Client: The target is the flavodoxin-like domain of Shigella dysenteriae serotype 1 anaerobic nitric oxide reductase flavorubredoxin: ITIFYDTMSNNTRMMADAIAQGIAETDPRVAVKIFNIARSDKNEILTNVFRSKGVLVGTSTMNNVMMPKIAGLVEEMTGLRFRNKRASAFGSHGWSGGAVDRLSTRLQDAGFEMSLSLKAKWRPDQDALELCREHGREIA

The starting design is a 70-residue minibinder: GRRRRIMRIVRLVRRKKRENPDKPGEDIMEEILKELGSEEDKDYAYFIFVVIHGKPGMSDEEVLEKTLRR

Predicted starting complex, target first:
Amino acid sequence: ITIFYDTMSNNTRMMADAIAQGIAETDPRVAVKIFNIARSDKNEILTNVFRSKGVLVGTSTMNNVMMPKIAGLVEEMTGLRFRNKRASAFGSHGWSGGAVDRLSTRLQDAGFEMSLSLKAKWRPDQDALELCREHGREIA
Amino acid sequence: GRRRRIMRIVRLVRRKKRENPDKPGEDIMEEILKELGSEEDKDYAYFIFVVIHGKPGMSDEEVLEKTLRR
């Protein structure tokens, strides 16, 4: 399973970590790699996605749209025409949560079989982080 | 050595992509992996495939150098 995200604060990172925790709690043999897109080589992210059956993609909302680096990498994945992979979109937002919905649609267009998305308004509280852990347990 | 090994994989990936322009990346990769024996070579092949996909005009030497610096 590969998780990658971009974030303007720690909020989307907190969600990614909680999802990974839920996966590890359910099946510690599942290999999980997490990438912050701003601090990672995109070729390494895509290599790991290519080798994964499950992909989680996270974005903060920027003016009701997803973060640009996330949009660009999803477009690259569309060109690879993956098959037999599952994906889920997640992220936090301040005023509106449309970026996660748009990301989920773009991932579906890229060929992924979509699971439920996760959204948190502003900083995720402990209840929201527990939902992220549950999501990780269900994906595992 | 290692440079020659990687260059052979670069050429294999380019040939398979050229021969199969309408296939999904997963199908092309499956064909490539059949010609490779080691897990290390397979890992190189995935990375090289992605690098070439991102910049198709990159020279074989540039792909090699990028793979060596991975």

How does it sit?

Consultant: All structures and binding effects here are computed, not measured. The binder's second and third helices set Met29, Tyr46 and Phe49 against target Phe50. Nearby, binder Glu26, Asp27, Asp43 and Arg70 form salt bridges with target Lys85, Arg83, Arg51 and Glu44, respectively.

Client: Binder Glu26 also touches target Phe50, Phe82 and Arg83, while Gly54 grazes target Glu76. Do p.Glu26Gln and p.Gly54Arg improve binding?

Consultant: Yes, predicted binding goes up, making this the running best. Gln26 keeps only target Phe50 and Arg83. Arg54 pairs with target Glu76, hydrogen-bonds to Asn43 and touches Leu46, but lies against positive Lys42. Either substitution could explain the gain.

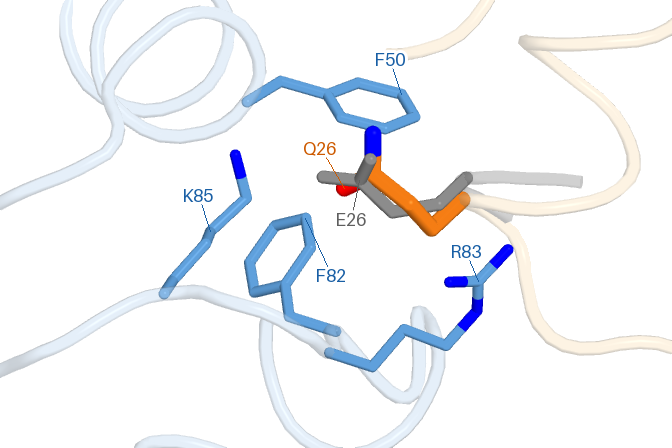
Binder p.Glu26Gln, old side chain gray and new orange, with target Phe50, Phe82, Arg83 and Lys85 in blue. Throughout, dashed lines are the polar contacts of just the one model drawn; a bond that most other predictions lack is treated as absent in the text.

Client: Binder Gly25 shares a backbone hydrogen bond with target Leu80, Gln26 sits as described, and Lys55 has no steady partner. Would p.Gly25Ala, p.Gln26Asp and p.Lys55Gln hurt?

Consultant: No, they are predicted to help slightly, and all carry forward. Ala25 keeps the bond and rests its methyl on target Phe50 and Leu80. Asp26 meets target Phe82, the Arg83 backbone and the Lys85 charge, although binder Glu30 loses a salt bridge to Arg83. Both added packing and hydrogen bonding may contribute.

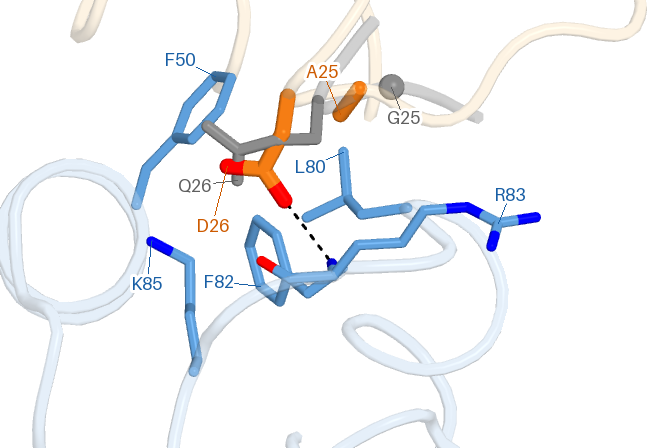
Binder p.Gln26Asp and p.Gly25Ala with target Phe50, Leu80, Arg83 and Lys85.

Client: With p.Arg54Gly, removing the side chain that reaches target Lys42, Asn43, Leu46 and Glu76, is the complex more or less stable?

Consultant: Slightly more stable in the prediction, so this becomes the running best. Gly54 only skims the target, and binder Asp26 loses its salt bridge. Perhaps repulsion from target Lys42 and the cost of immobilizing arginine outweigh its contacts.

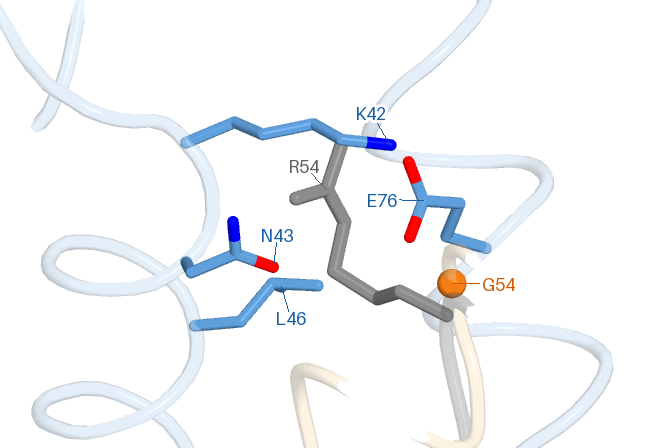
Binder p.Arg54Gly with target Lys42, Asn43, Leu46 and Glu76.

Client: Binder Asp43 pairs with target Arg51, Tyr46 lies on target Phe50 and Arg51, and Phe49 on target Phe50 and Leu80. Are p.Asp43Phe, p.Tyr46Asp and p.Phe49Tyr harmful or helpful?

Consultant: Very harmful, by prediction. Phe43 bonds to target Arg51 through its backbone, Asp46 takes over the salt bridge but leaves target Phe50, and Tyr49 keeps both partners. Losing the ring at 46 is a plausible cause, though not an isolated one.

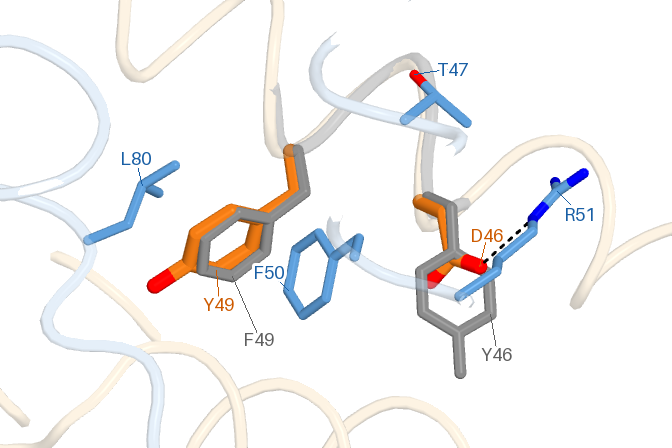
Binder p.Tyr46Asp and p.Phe49Tyr with target Phe50, Arg51 and Leu80.

Client: Binder Pro24 touches target Arg81, Val51 touches target Asn43, and Tyr46 sits as before. True or false: p.Pro24Trp, p.Tyr46Ser and p.Val51Tyr cost binding.

Consultant: True, much predicted binding is lost. Trp24 reaches target Arg81 and Arg83, but Ser46 loses target Phe50 and Tyr51 scarcely meets Asn43. Binder Ala25 also shifts from target Leu80 to Arg81 and Phe82. Poorer coverage of the hydrophobic patch may be responsible.

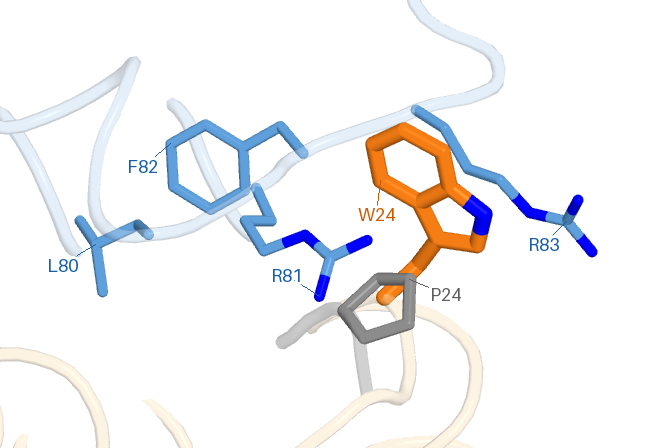
Binder p.Pro24Trp with target Leu80, Arg81, Phe82 and Arg83.

Client: Binder Asp26 hydrogen-bonds to the target's Arg83 backbone. Your verdict on p.Asp26Asn: tighter, looser or the same?

Consultant: About the same, as modelled, so Asp26 stays. Asn26 keeps that bond and touches target Phe82, suggesting that a short hydrogen-bond acceptor matters more than charge.

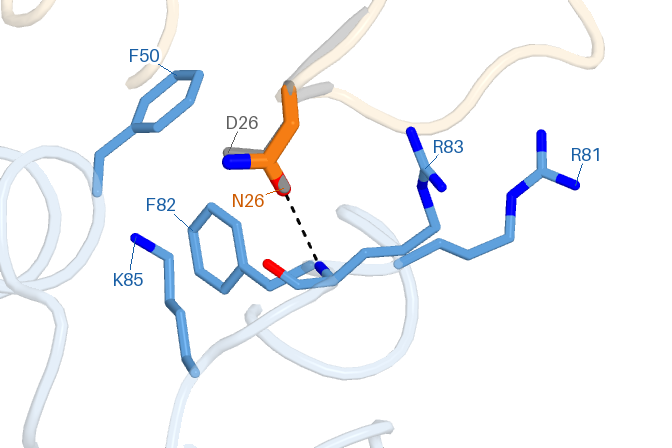
Binder p.Asp26Asn with target Phe82, Arg83 and Lys85.

Client: Binder Ile6, Lys17 and Met58 have no lasting target contact. Do p.Ile6Val, p.Lys17Met and p.Met58Leu improve binding?

Consultant: No, predicted binding stays about the same. The replacements also stay off the target, which probably explains it.

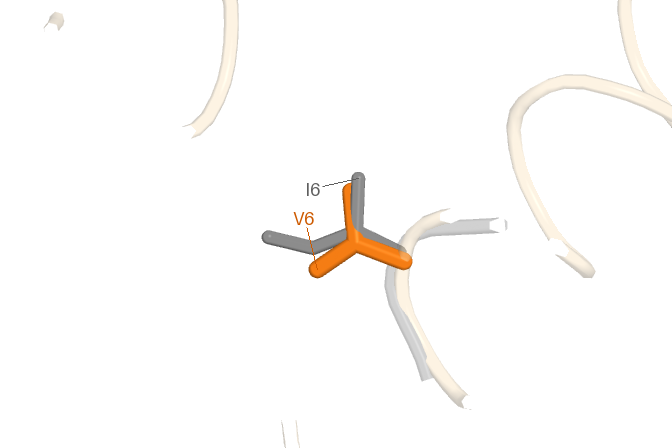
Binder p.Ile6Val, with no target residue close enough to draw.

Client: Is p.Asp26Tyr, replacing the partner of the target's Arg83 backbone, likely to hurt?

Consultant: Yes, it is expected to hurt. Tyr26 only brushes target Phe50 and Arg83, and binder Pro24 comes off target Arg81. The bulky ring apparently cannot reproduce aspartate's short-reach hydrogen bond.

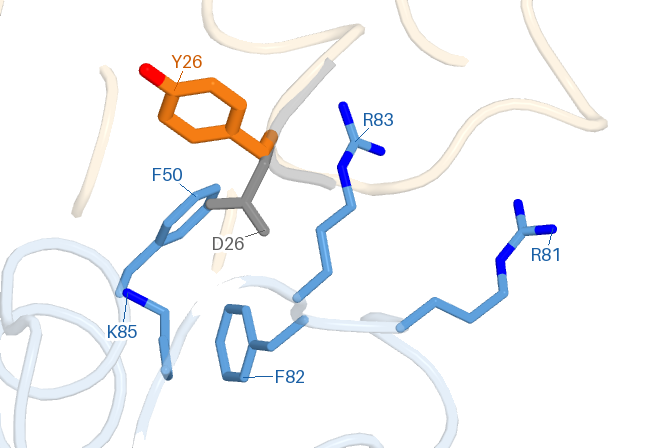
Binder p.Asp26Tyr with target Phe50, Arg81 and Arg83.

Client: Binder Phe49 rests on target Phe50 and Leu80. With p.Phe49Tyr alone, is the complex more or less stable?

Consultant: About equally stable, as computed. Tyr49 keeps both contacts, so the hydroxyl seems tolerated. That points to the substitutions at 43 and 46 in the earlier variant containing Tyr49.

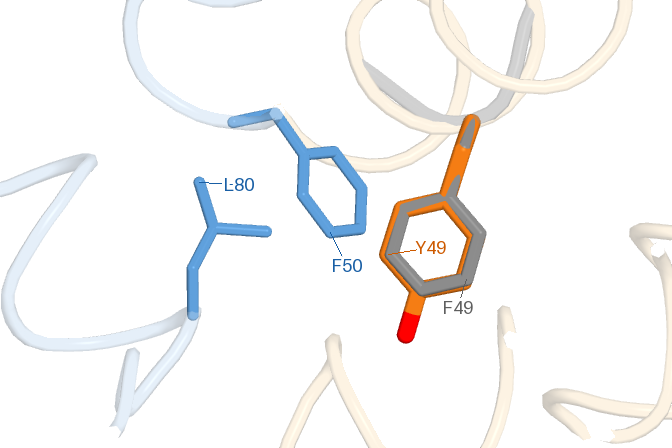
Binder p.Phe49Tyr with target Phe50 and Leu80.

Client: Binder Lys23 bonds through its backbone to target Arg81, Gln55 grazes target Lys42 and Asn43, and Arg70 pairs with target Glu44. Are p.Lys23Phe, p.Gln55Tyr and p.Arg70Tyr harmful or helpful?

Consultant: Very harmful, the prediction says. Positions 23 and 55 keep their contacts, but Tyr70 touches target Glu44 without a salt bridge, and binder His53 loses its hydrogen bond to the target's Glu76 backbone. Those polar losses may explain the drop.

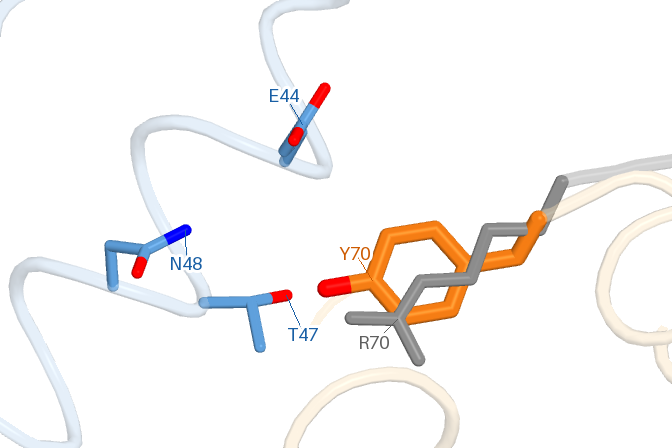
Binder p.Arg70Tyr with target Glu44, Thr47 and Asn48.

Client: Binder Asp26 holds the target's Arg83 backbone, while Ile52 has no steady target contact. True or false: p.Asp26Ser with p.Ile52Trp costs binding.

Consultant: True, and the predicted loss is large. Ser26 lacks the hydrogen bond, perhaps being too short. Trp52 stays off the target, though its bulk could disturb the binder's own packing.

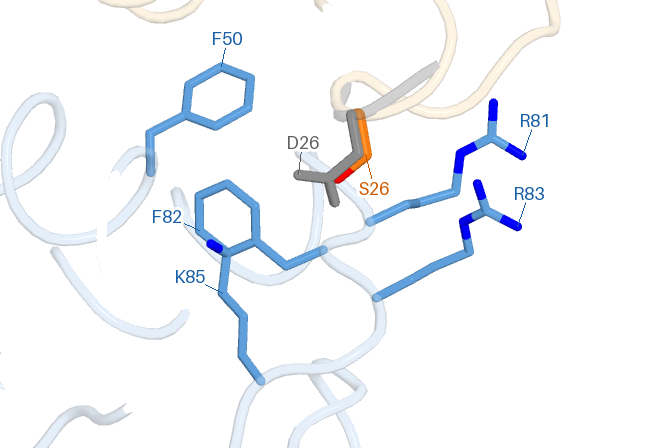
Binder p.Asp26Ser with target Phe50, Phe82 and Arg83.

Client: Binder Leu33 and Ile52 lie off the interface, and Gln55 skims target Lys42 and Asn43. Your verdict on p.Leu33Glu, p.Ile52Phe and p.Gln55Lys?

Consultant: Looser, by prediction. None of the new residues steadily touches the target, and binder Pro24 loses target Arg81. The contacts explain little; a charge replacing leucine might unsettle the fold.

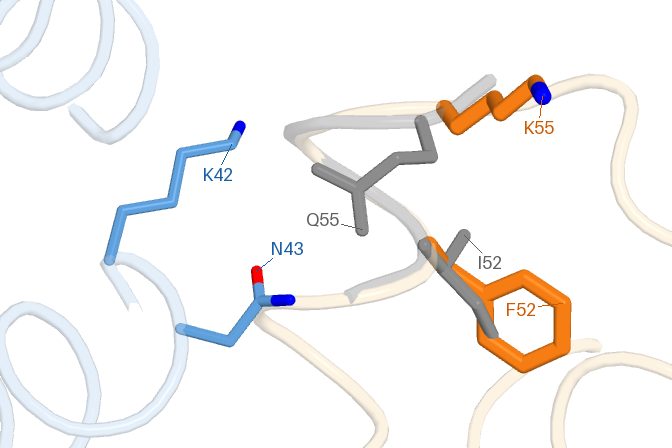
Binder p.Gln55Lys and p.Ile52Phe with target Lys42 and Asn43.

Client: Binder Lys23 bonds to target Arg81, Tyr46 covers target Phe50 and Arg51, and His53 meets target Glu76, Gly79 and Leu80. Do p.Lys23Tyr, p.Tyr46Phe and p.His53Lys improve binding?

Consultant: No, predicted binding is far worse. Phe46 keeps both partners, but Tyr23 loses the backbone bond and Lys53 retains only target Leu80. The lost hydrogen bonds at 23 and 53 look the likelier causes.

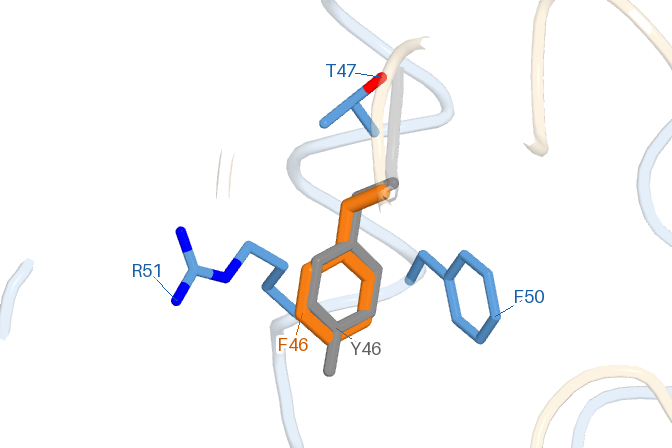
Binder p.Tyr46Phe with target Thr47, Phe50 and Arg51.

Client: Binder Phe47 leans on target Asn43 and Thr47, and Asp26 bonds to target Arg83. Would p.Asp26Tyr with p.Phe47Tyr hurt?

Consultant: Yes, the pair is predicted to hurt. Tyr47 hydrogen-bonds to target Asp41 and touches Asn43 and Glu44, while Tyr26 meets target Arg83 without the bond. Since p.Asp26Tyr is unfavorable alone, it is the main suspect.

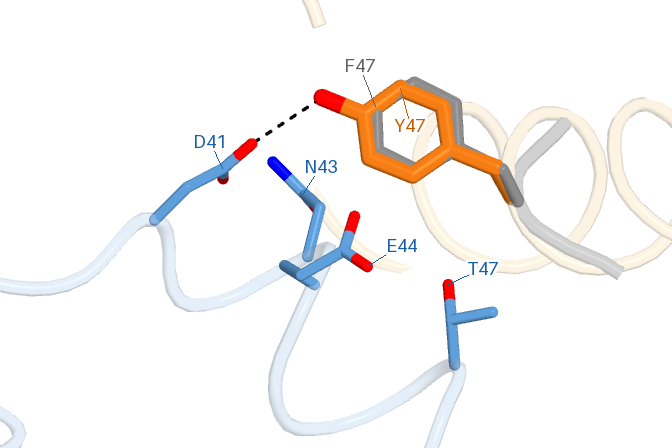
Binder p.Phe47Tyr with target Asp41, Asn43, Glu44 and Thr47.

Client: Binder Pro24 rests against target Arg81, and Arg70 pairs with target Glu44. With p.Pro24Asp and p.Arg70Asn, is the complex more or less stable?

Consultant: Less stable, as modelled. Asp24 gains salt bridges to target Arg81 and Arg83, but Asn70 loses target Glu44 and hardly reaches Asp41. Losing that pairing, or proline's rigidity, may outweigh the new bridges.

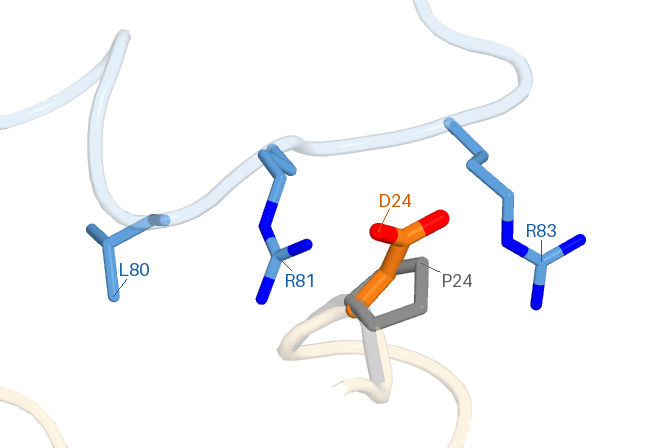
Binder p.Pro24Asp with target Leu80, Arg81 and Arg83.

Client: Binder Phe47 touches target Asn43 and Thr47, and Lys66 brushes target Asp41 and Asn43. Are p.Phe47Tyr and p.Lys66Tyr harmful or helpful?

Consultant: Neither, the prediction suggests. Tyr47 hydrogen-bonds to target Asp41 and Tyr66 to target Asn43. Such bonds may merely replace ones made with water.

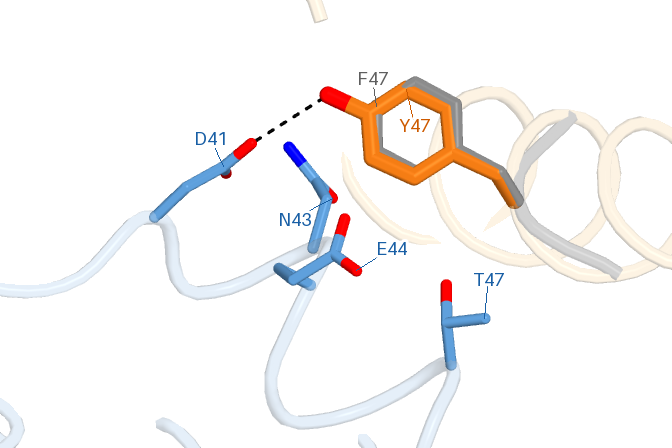
Binder p.Phe47Tyr beside target Asp41, Asn43, Glu44 and Thr47.

Client: Binder Ile52 and Glu61 lack steady target partners, and Gln55 grazes target Lys42 and Asn43. True or false: p.Ile52Phe, p.Gln55Lys and p.Glu61Arg cost binding.

Consultant: False; predicted binding is about unchanged, and none of them engages the target. This implicates p.Leu33Glu in the earlier variant sharing the first two substitutions.

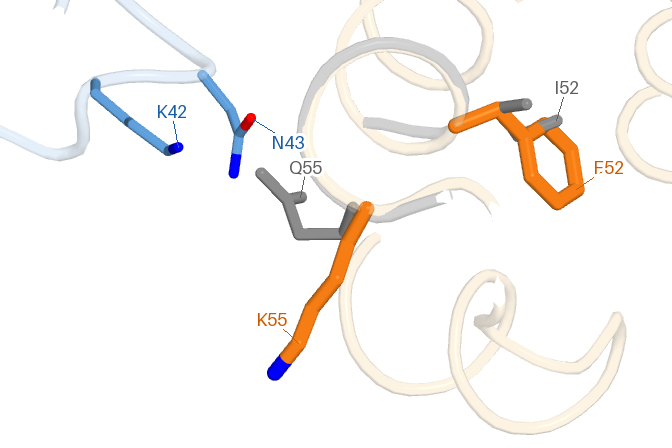
Binder p.Gln55Lys and p.Ile52Phe near target Lys42 and Asn43.

Client: Which design is best overall?

Consultant: The third variant, which carries p.Gly25Ala, p.Glu26Asp and p.Lys55Gln relative to the start. It is predicted to bind far better than the starting design, with moderate confidence in its interface: GRRRRIMRIVRLVRRKKRENPDKPADDIMEEILKELGSEEDKDYAYFIFVVIHGQPGMSDEEVLEKTLRR

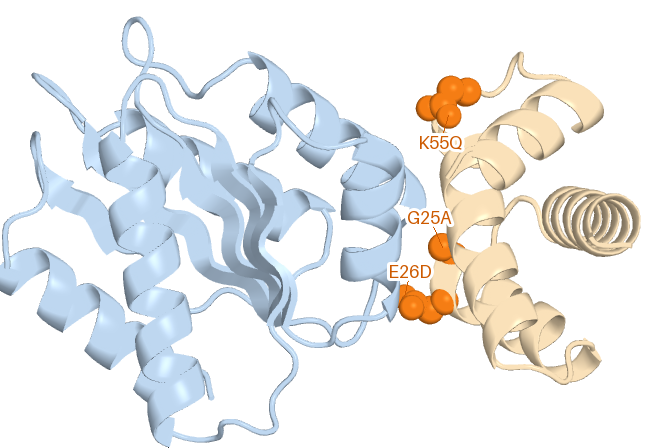
The final complex, target pale blue and binder pale orange, with side chains that differ from the start as orange spheres.

Client: What does this target want from a binder?

Consultant: The predictions favor hydrophobic cover over target Phe50 and Leu80, supplied by binder Ala25, Met29 and aromatic rings at 46 and 49. Phenylalanine or tyrosine serves at 49. At binder position 26 they favor aspartate or asparagine, reaching the target's Arg83 backbone.

Less certainly, because those substitutions come in groups, they favor keeping binder Pro24, Asp43, His53 and Arg70, opposite target Arg81, Arg51, Glu76 and Glu44. They disfavor tyrosine at binder position 26, slightly disfavor arginine at 54, and probably disfavor small polar residues at 46 and glutamate at 33. Extra polar contacts around the rim bring no dependable predicted gain.